The target is 7,8-dihydroneopterin aldolase, an enzyme of folate biosynthesis, and the binder is an antibody Fv, made of a heavy-chain and a light-chain variable domain. All structures here are models, and every effect on binding is computed from how a structure prediction model judges the interface; nothing is measured in a laboratory.

Target sequence: MPLISRHVFVEGLKVEAAIGVYDYEHGRTQPLIIDADIRIGLHLIKGLKDTLNYEMVGNLARDLIARGHIKLVETLAEDLAEAVLALPQAEEVRIRISKPEALADAERSGCTVVMRK

Starting binder: VH: QVQLVESGPALVKPTQTLTLTCSFSGFSLDIKFVGASWIRQPPGKALEWLALIIAVKLNYYSSSLKTRLTISKDTSKSQVVLTMTNMDPVDTATYYCARLFIVNSDYYGTLDLWGRGTLVTVSS VL: QPVLTQPPSASGTPGQRVTISCSGSSSNIGGNDVSWYQQVPGTAPKLLIYGDDERPSGVPDRFSGSKSATSASLAISGLQSEDEADYYCAASDPILGAPAVFGGGTKLTVL

Computed backbone of the complex, before any changes:
């Protein structure tokens, strides 16, 4: 059976970010949970250098967060998706960013974006 | 396939602002998803990294020059643009643009395709 | 002063093996991938090695890279006259906020 698709993923990546539009969200950080699913090329994998390093998702996210306060979780999700697609192996990415503290009655809420090259 | 071509050459007077463009050409390439870097080399001297852009909001600058540098993408023209303010004769160099090749544990530092370079001369 | 230290020159005769060292620190070479660039005089740099020891397509297998602790090495076996060039190591340095820092370069002469 031929290989049809290959995905690299990260689930439950925890980061702290200054994010949100409300006054009480400024001057502080809050936890975010990032899930990423990245479709990569089907070329031969001979070693670690031929695949996508899922640690890059966290690295890119933290660099984006370090740029200052972010108004919308949608913006962070779109910016992160754009940055992940700059990785040469990445063909398509699904990014979900959740704010676990945003709604008292929900485990989490947030935004999912899907972007492709 | 993909080619990078820097604008210029340029002759600039001290205190003026330098603007360089790096034009990308090649098959099916949307530079929105292409990282790029600028590097310079004074005559007879070593390579010096200047700036790097991965995404619209993800850019980096040499710490000693960061107040003078701006890097951006113009995706409609398939160009990466470098602006450097307050030019001085010590800034005379060949300026290169290069494409990022980001793999594995690399912190965005590998450059797999380089332009030919463009000479920028700063003299009064 | 370059963050990464290379010998300013190296030499060899055709057929020999030559190595070029690159010395850094835990904040750059010690924790990040090393790349090597070849610059033939009058031309732009060209990527020779990435990921410490990987060759891009089109680079002969007589070029090899290695890393130990905070030092990296480029080896050229079967030295040829066209290998006469300047060689630069590079690595990221997150402490400096620098995605790329270059060594000072090594001028390789083929005798």
């Amino acid at each position: 059976m031929p290989l049809i698709s290959r995905h690299v993923f990260v689930e439950g990546l925890k980061v702290e970010a200054a994010i949100g539009v409300y006054d009480y969200e400024h001057g502080r950080t809050q936890p975010l949970i990032i899930d990423a699913d990245i479709r990569i090329g089907l070329h031969l994998i001979k070693g670690l250098k031929d695949t996508l390093n899922y640690e890059m998702v966290g690295n890119l996210a933290r660099d984006l967060i370090a740029r200052g306060h972010i108004k919308l979780v949608e913006t962070l999700a779109e910016d992160l998706a754009e940055a992940v697609l700059a990785l040469p192996q990445a063909e398509e990415v699904r990014i979900r960013i959740s704010k676990p503290e945003a709604l008292a009655d929900a485990e989490r809420s947030g935004c999912t974006v899907v972007m492709r090259k | 396939q993909v080619q990078l071509v820097e604008s210029g050459p340029a002759l600039v007077k001290p205190t003026q602002t330098l603007t360089l463009t790096c034009s990308f050409s090649g098959f099916s390439l949307d530079i929105k998803f292409v990282g790029a870097s600028w590097i310079r080399q004074p005559p007879g001297k070593a390579l010096e990294w200047l700036a790097l852009i991965i995404a619209v909001k993800l850019n980096y600058y040499s710490s000693s020059l960061k107040t003078r540098l701006t890097i951006s993408k113009d995706t409609s023209k398939s160009q990466v643009v470098l602006t450097m303010t307050n030019m001085d004769p010590v800034d005379t160099a060949t300026y290169y643009c290069a494409r990022l090749f980001i793999v594995n544990s690399d912190y965005y530092g590998t450059l797999d395709l380089w332009g030919r370079g463009t000479l920028v001369t700063v003299s009064s | 002063q370059p963050v990464l230290t290379q010998p300013p020159s190296a030499s060899g005769t055709p057929g020999q093996r030559v190595t070029i060292s690159c010395s850094g620190s835990s904040s750059n070479i010690g924790g990040n991938d090393v790349s090597w660039y070849q610059q033939v005089p009058g031309t732009a740099p060209k990527l020779l090695i990435y990921g410490d020891d990987e060759r891009p397509s089109g680079v002969p297998d007589r070029f090899s890279g290695s890393k130990s602790a905070t030092s990296a090495s480029l080896a050229i076996s079967g030295l040829q006259s066209e290998d006469e060039a300047d060689y630069y190591c590079a690595a990221s340095d997150p402490i400096l906020g620098a995605p790329a820092v270059f060594g000072g370069g090594t001028k390789l002469t083929v005798l």

Residues are numbered sequentially along each chain as shown. The modelled site lies mostly on target helices. It mixes greasy residues (L48, M56, L60, L64, A83, L85, A86) with acidic ones (E55, D63, D79, E82) and basic ones (K49, R67). Nearby loops add N53, L87, P88 and K117, and a strand adds M115 and R116. At the start, the heavy chain covers most of this surface, while the light chain reaches K49. Each step below tries one or more edits on the running best, the strongest design so far. Try to guess each answer before reading on.

Step 1: heavy-chain position 29

What happens when L29, in CDR-H1 of the heavy chain, takes the shorter, branched side chain of valine (L29V)?

Prediction: the edit is predicted to be advantageous, and it joins the running best. L29 has no steady contact with the target, whereas V29 packs on target K117. Nonpolar contact with the carbon chain of that lysine may help. The light chain also changes its hold on target K49, with E54 replacing D33 as the salt-bridge partner.

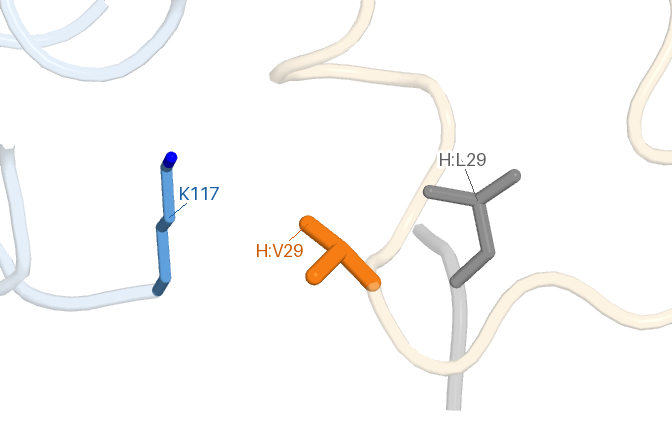
Heavy-chain L29V beside target K117, with the old side chain in gray, the new one in orange and the target's residues in blue. Each close-up shows one of several predicted models, with close polar atoms joined by dashes; only those that persist from model to model count as bonds in the text.

Step 2: heavy-chain position 57

K57, in CDR-H2 of the heavy chain, forms a salt bridge with target D79. What if another positive side chain takes its place (K57R)?

Prediction: the edit is tolerated, with computed binding about level, so the running best keeps K57. R57 packs on D79 and keeps the salt bridge, which probably explains the small effect: the charge is conserved. Nearby, N104 gains packing on target L48 while N59 loses one of its H-bonds to target R67.

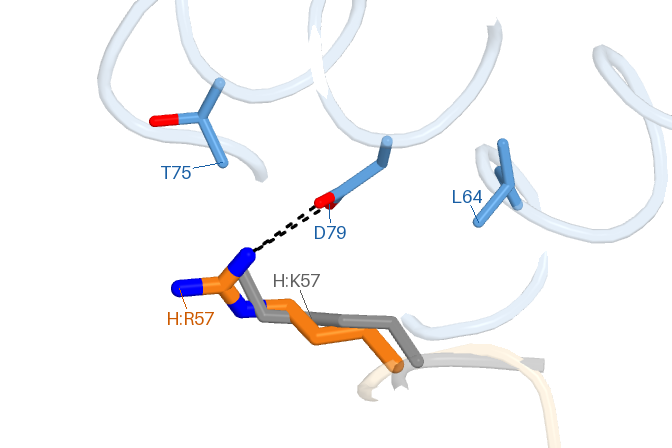
Heavy-chain K57R near target L64, T75 and D79.

Step 3: four heavy-chain positions together

How does the interface respond to L58I and Y60E in CDR-H2, combined with I102A and D106Y in CDR-H3, all in the heavy chain?

Prediction: computed binding goes down by a large margin, and the running best is unchanged. L58 packs on target D63 and L64, but I58 only grazes N59. Y60 gives up its H-bond to D63, and E60 finds no steady partner. A102 loses the packing of I102 on L87, while Y106 gains packing on L48 and N53. The whole pose shifts, so no single edit can be blamed, though a negative E60 placed near acidic D63 is a plausible liability.

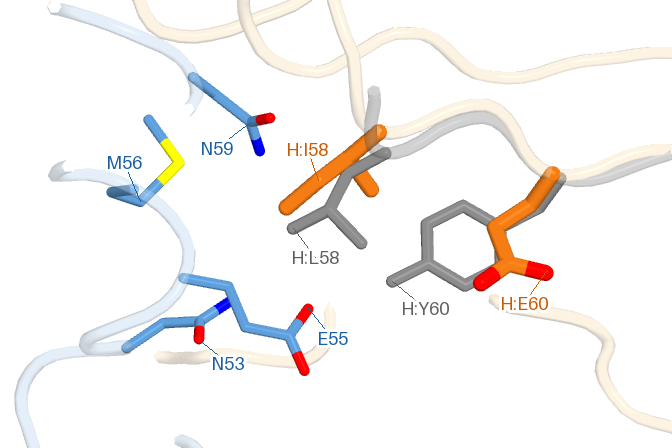
Heavy-chain L58I and Y60E near target N53, E55, M56 and N59, with the old binder laid onto the new pose.

Step 4: three heavy-chain edits and one light-chain edit

What becomes of binding when the heavy chain takes F33L (CDR-H1), Y60W (CDR-H2) and Y107R (CDR-H3), and the light chain takes Y50S, in the framework just before CDR-L2?

Prediction: this set is predicted to be strongly damaging, and none of it is kept. F33 packs on target E82, L85, M115 and K117; L33 keeps only L85 and K117. W60 packs on D63 but lacks the H-bond that Y60 makes. R107 swaps the H-bond of Y107 to D63 for a salt bridge, and loses packing on M56. S50 makes no steady contact, and Y50 has only a slight one with K49. The smaller, non-aromatic L33 may account for part of the loss, but the edits are not separated.

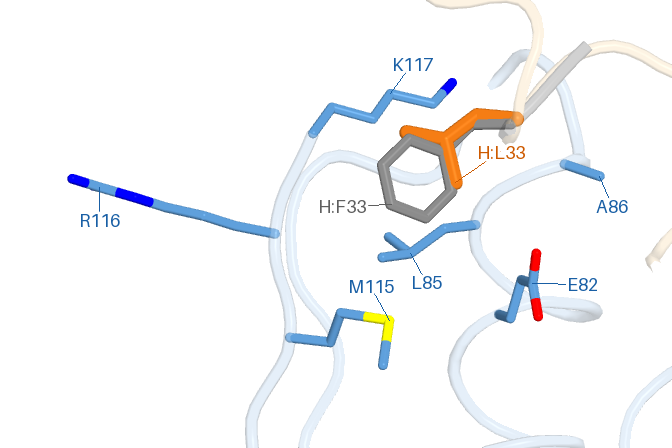
Heavy-chain F33L near target E82, L85, A86, M115, R116 and K117.

Step 5: two heavy-chain edits and one light-chain edit

Can the design absorb I54L (CDR-H2) and Y107H (CDR-H3) in the heavy chain, along with E54Q (CDR-L2) in the light chain?

Prediction: the combination is predicted to weaken binding, plainly though not drastically, and the running best stays put. Heavy-chain L54 packs on target A86, where I54 has only light contacts. H107 H-bonds to N59 but gives up the packing of Y107 on M56, N59 and D63, and its H-bond to D63. Light-chain Q54 loses the salt bridge of E54 with K49, as expected of a neutral side chain. Which loss matters most is unresolved.

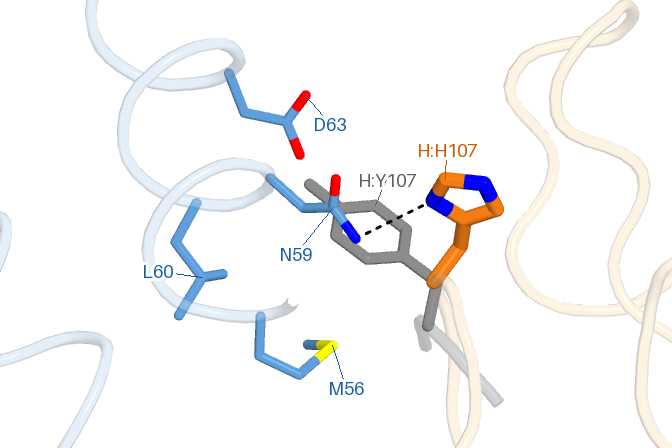
Heavy-chain Y107H near target M56, N59, L60 and D63.

Step 6: heavy-chain position 32

K32, in CDR-H1 of the heavy chain, packs on target E82. Does it matter if arginine stands there instead (K32R)?

Prediction: hardly at all; the edit is tolerated and the running best keeps K32. R32 still packs on E82 and is now modelled in a salt bridge with it. Both side chains are positive, so both probably suit this acidic residue, and the added salt bridge brings no clear computed gain.

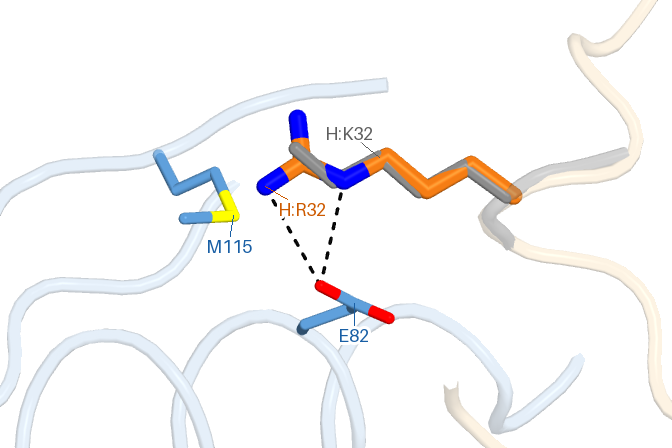
Heavy-chain K32R near target E82 and M115.

Step 7: three heavy-chain positions together

What is the joint effect of G35P in CDR-H1 with V56K and K57R in CDR-H2, all in the heavy chain?

Prediction: together they are predicted to strengthen binding, and all three enter the running best. P35 packs on target A86, where G35 has no steady contact. Position 56 H-bonds to E82 through its backbone both before and after, and R57 keeps the packing and salt bridge with D79. K57R alone is neutral in step 2, so the gain probably lies with G35P, V56K or their combination. P35 supplies the one new contact, a nonpolar one with alanine.

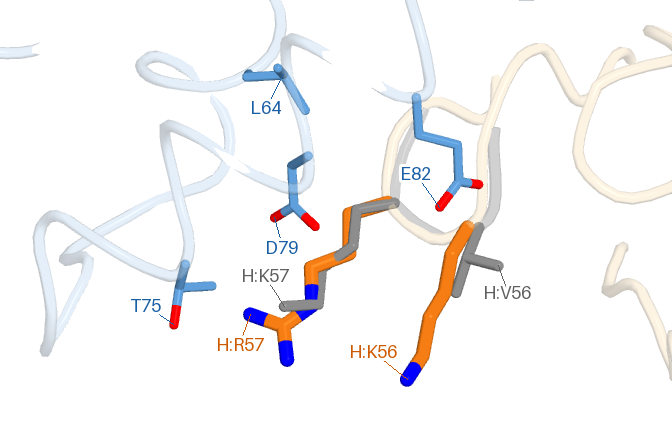
Heavy-chain K57R and V56K near target L64, T75, D79 and E82.

Step 8: heavy-chain position 54

I54, in CDR-H2 of the heavy chain, sits lightly against target A83 and A86. Would a large aromatic ring do better or worse there (I54Y)?

Prediction: worse. The edit is predicted to be damaging, and the running best retains I54. Y54 packs on L60, A83 and A86, which is more contact than I54 makes, so the contacts do not explain the drop. One possibility is that the bulkier ring is costly to accommodate.

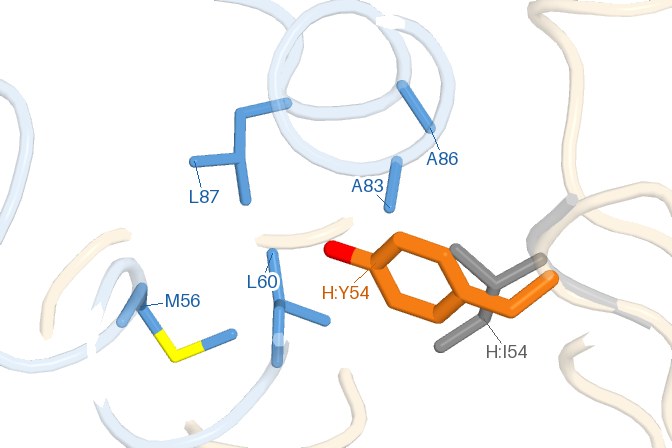
Heavy-chain I54Y near target M56, L60, A83, A86 and L87.

Step 9: four heavy-chain positions together

How do V29F (CDR-H1), K56E and R57K (CDR-H2) and L111M (CDR-H3) fare as a set in the heavy chain?

Prediction: computed binding barely moves, so the set is tolerated but not adopted. F29 packs on target K117 as V29 does, and K57 keeps the salt bridge with D79. E56 retains the backbone H-bond to E82 despite bringing a like charge close to it. Neither L111 nor M111 has a steady contact. An H-bond to D63 passes from Y107 to Y108. The preserved contacts probably account for the level result, although offsetting effects could hide within the set.

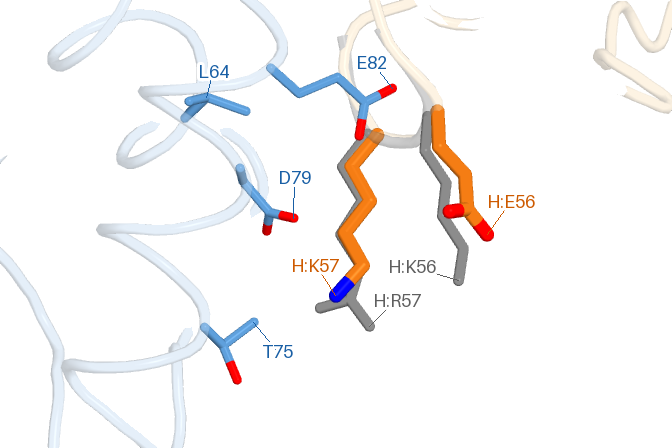
Heavy-chain R57K and K56E near target L64, T75, D79 and E82.

Step 10: three heavy-chain positions together

What if the heavy chain takes V29Q (CDR-H1), L58W (CDR-H2) and N104T (CDR-H3) at once?

Prediction: binding is predicted to weaken greatly, and the running best does not change. Q29 still packs on target K117. W58 spreads over L60, D63, L64, R67 and A83, well beyond the reach of L58. Yet the backbone H-bond of N104 to N53 disappears, as do H-bonds from N59 to R67 and from Y60 to D63. The large W58 may disturb its neighbors, but the step cannot isolate that effect.

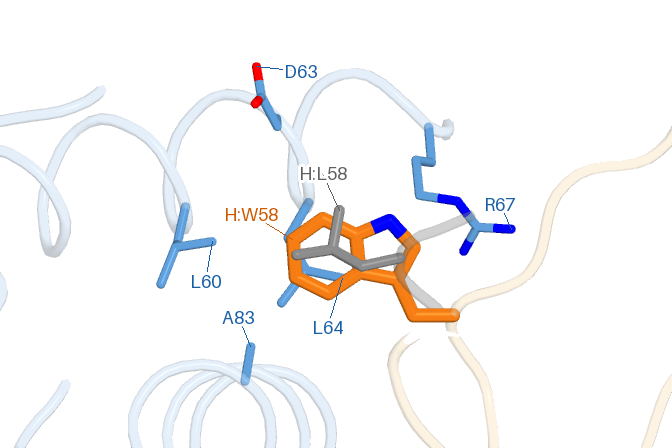
Heavy-chain L58W near target L60, D63, L64, R67 and A83.

Step 11: heavy-chain position 29 again

Does one more carbon matter at V29, in CDR-H1 of the heavy chain (V29I)?

Prediction: no real change is computed; the edit is tolerated, and V29 remains in the running best. Both side chains pack on target K117. They are similar in shape and equally nonpolar, which likely explains the tie.

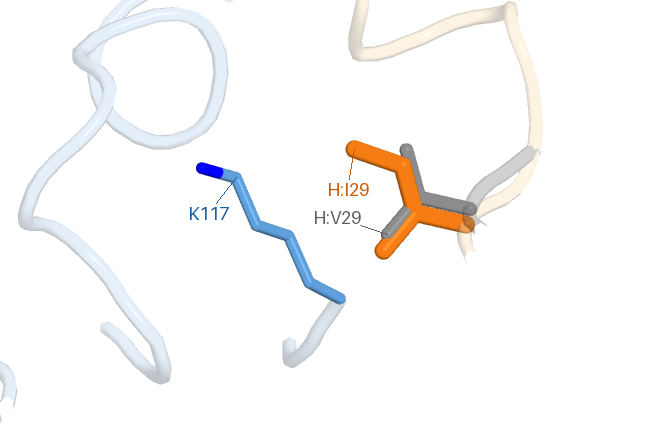
Heavy-chain V29I beside target K117.

Step 12: four heavy-chain positions together

The heavy chain now receives P35Y (CDR-H1), L58M (CDR-H2), F101Y and S105T (both CDR-H3). Where does that leave binding?

Prediction: far lower by computation, so the running best stands. The listed contacts do not reveal why. Y35 still packs on target A86 and adds an H-bond to the backbone of A83. M58 keeps D63 and L64 and adds L60, Y101 stays on P88, and T105 gains packing on N53. The only listed loss is the packing of V29 on K117. Added bulk at position 35 may be a strain, but that is a guess among four edits.

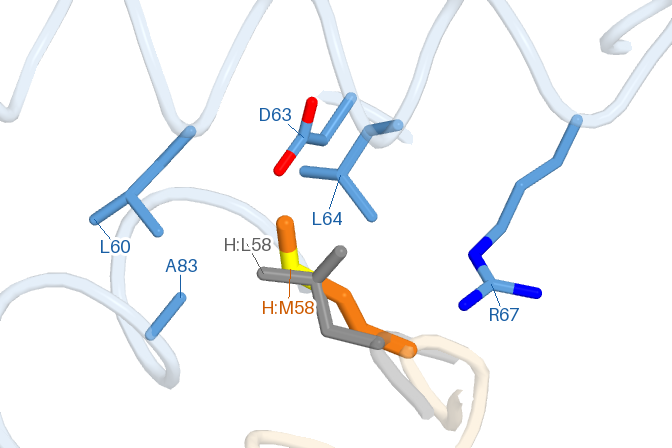
Heavy-chain L58M near target L60, D63, L64, R67 and A83.

Step 13: three heavy-chain positions together

What do F33L (CDR-H1), N104I and S105K (both CDR-H3) do together in the heavy chain?

Prediction: they are predicted to be severely damaging, and the running best is kept. L33 loses the contacts of F33 with target E82 and M115, the same loss seen in step 4. I104 packs on L48 and N53 but gives up the backbone H-bond to N53. K105, like S105, has no steady contact. V29 and K32 also lose their packing on K117 and E82. Less surface at position 33 is a reasonable partial cause, not an isolated one.

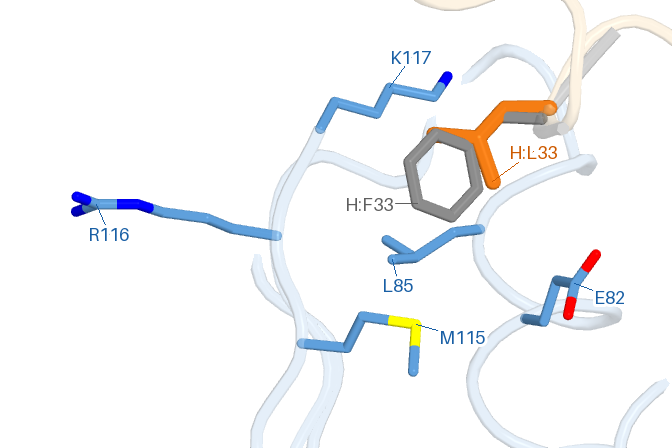
Heavy-chain F33L near target E82, L85, M115, R116 and K117.

Step 14: three heavy-chain positions together

Suppose the heavy chain takes K32T (CDR-H1), R57L (CDR-H2) and F101P (CDR-H3). What follows?

Prediction: a large fall in computed binding, with nothing carried forward. T32 still packs on target E82 but has no positive charge. L57 abandons D79 and turns to R67, through packing and a backbone H-bond. K56 picks up a salt bridge with D79, evidently without rescuing the design. P101 only skims P88, where F101 packs. Losing positive charge opposite acidic residues probably contributes, though the three edits are not separated.

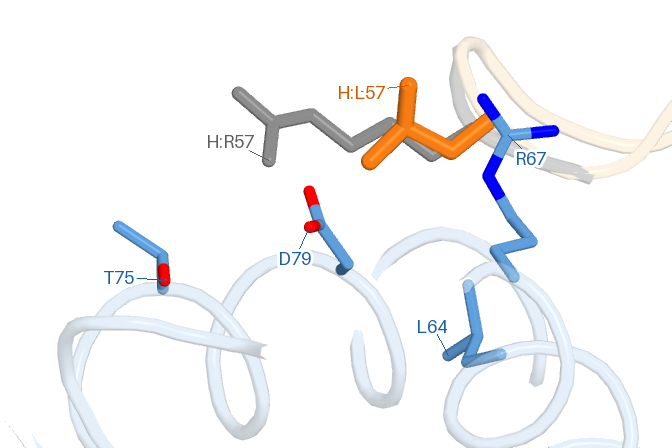
Heavy-chain R57L near target L64, R67, T75 and D79.

Step 15: three heavy-chain edits and one light-chain edit

What results from K32R (CDR-H1), V103Y and N104D (both CDR-H3) in the heavy chain, with Y50D in the light-chain framework?

Prediction: the set is predicted to be advantageous, and all four edits join the running best. R32 forms a salt bridge with target E82. Y103 packs on L48 and K49, where V103 has no steady contact. D104 H-bonds to N53 through its side chain, replacing the backbone H-bond of N104. Light-chain D50 forms a salt bridge with K49, and heavy-chain F101 also comes to pack on K49. K32R alone is neutral in step 6, so the other edits are likelier sources of the gain; opposite charges at D50 and K49 offer one plausible reason.

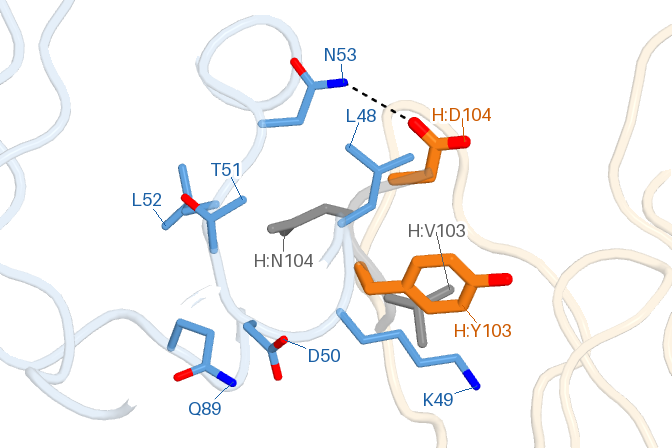
Heavy-chain N104D and V103Y near target L48, K49, D50, T51, L52, N53 and Q89.

Step 16: heavy-chain position 54 again

With the updated running best, does I54Y in CDR-H2 of the heavy chain behave differently?

Prediction: it does not; the edit is again predicted to weaken binding, and I54 stays. Y54 packs on target L60 and A86, while I54 only touches A83 and A86 lightly. As in step 8, more contact does not bring a better result, which is consistent with a cost for the larger ring.

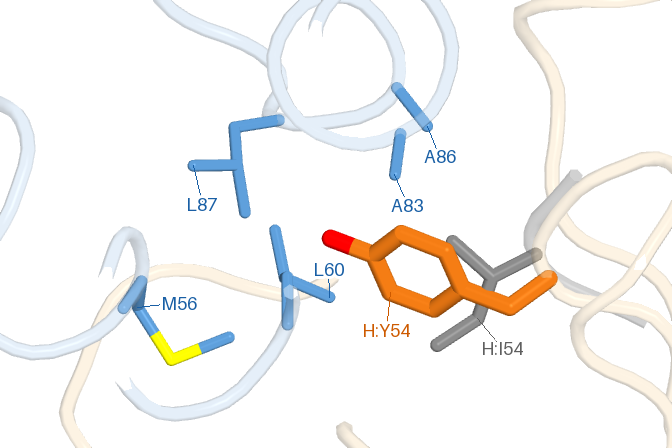
Heavy-chain I54Y near target M56, L60, A83, A86 and L87.

The overall best is the design from step 15. It carries heavy-chain L29V, K32R, G35P, V56K, K57R, V103Y and N104D, and light-chain Y50D. Its predicted interface is confident, and its computed binding is far better than that of the start.

Final binder: VH: QVQLVESGPALVKPTQTLTLTCSFSGFSVDIRFVPASWIRQPPGKALEWLALIIAKRLNYYSSSLKTRLTISKDTSKSQVVLTMTNMDPVDTATYYCARLFIYDSDYYGTLDLWGRGTLVTVSS VL: QPVLTQPPSASGTPGQRVTISCSGSSSNIGGNDVSWYQQVPGTAPKLLIDGDDERPSGVPDRFSGSKSATSASLAISGLQSEDEADYYCAASDPILGAPAVFGGGTKLTVL

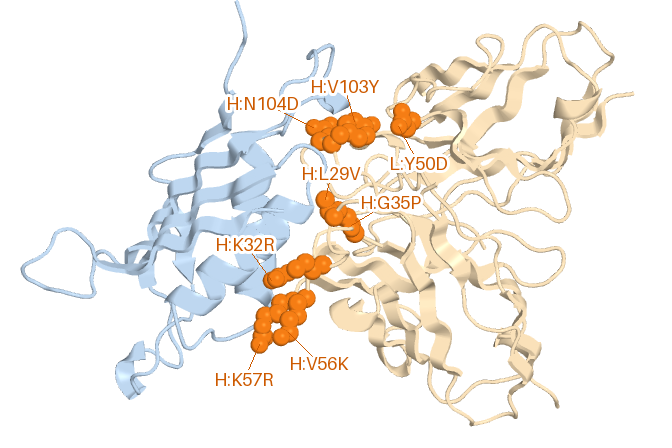
The whole final complex, with the target in pale blue, the binder in pale orange and the side chains that differ from the start as orange spheres.

What this target wants from a binder

The predictions favor matching the target's charges. In the heavy chain, positions 32 and 57 face acidic E82 and D79, and lysine or arginine serves at either. Neutral replacements at both appear only in a strongly damaging set. In the light chain, acidic D50 and E54 suit K49. The side chain at heavy-chain position 56 seems less critical, since its backbone makes the H-bond to E82.

They also favor well-chosen nonpolar and aromatic contacts. Heavy-chain position 29 accepts valine or isoleucine against K117, and phenylalanine is tolerated within a set. F33 spans E82, L85, M115 and K117, and both sets containing F33L fare far worse. L58, on D63 and L64, is best left alone on present evidence: isoleucine, tryptophan and methionine each appear in strongly damaging sets. P35 and Y103 arrive in favorable sets, so their individual value is likely but unproven.

Tyrosines at heavy-chain positions 60 and 107 can H-bond to D63, and every set that replaces either one scores lower. D104, which H-bonds to N53, comes with a favorable set, whereas threonine and isoleucine there belong to damaging ones.

The clearest caution concerns heavy-chain position 54, where tyrosine alone is unfavorable twice despite adding contacts. The predictions favor keeping isoleucine there, and they show that more contact does not by itself mean better computed binding. Beyond that, it seems wise to avoid removing charges that pair with the target, and to test edits singly wherever a combined result leaves the cause open.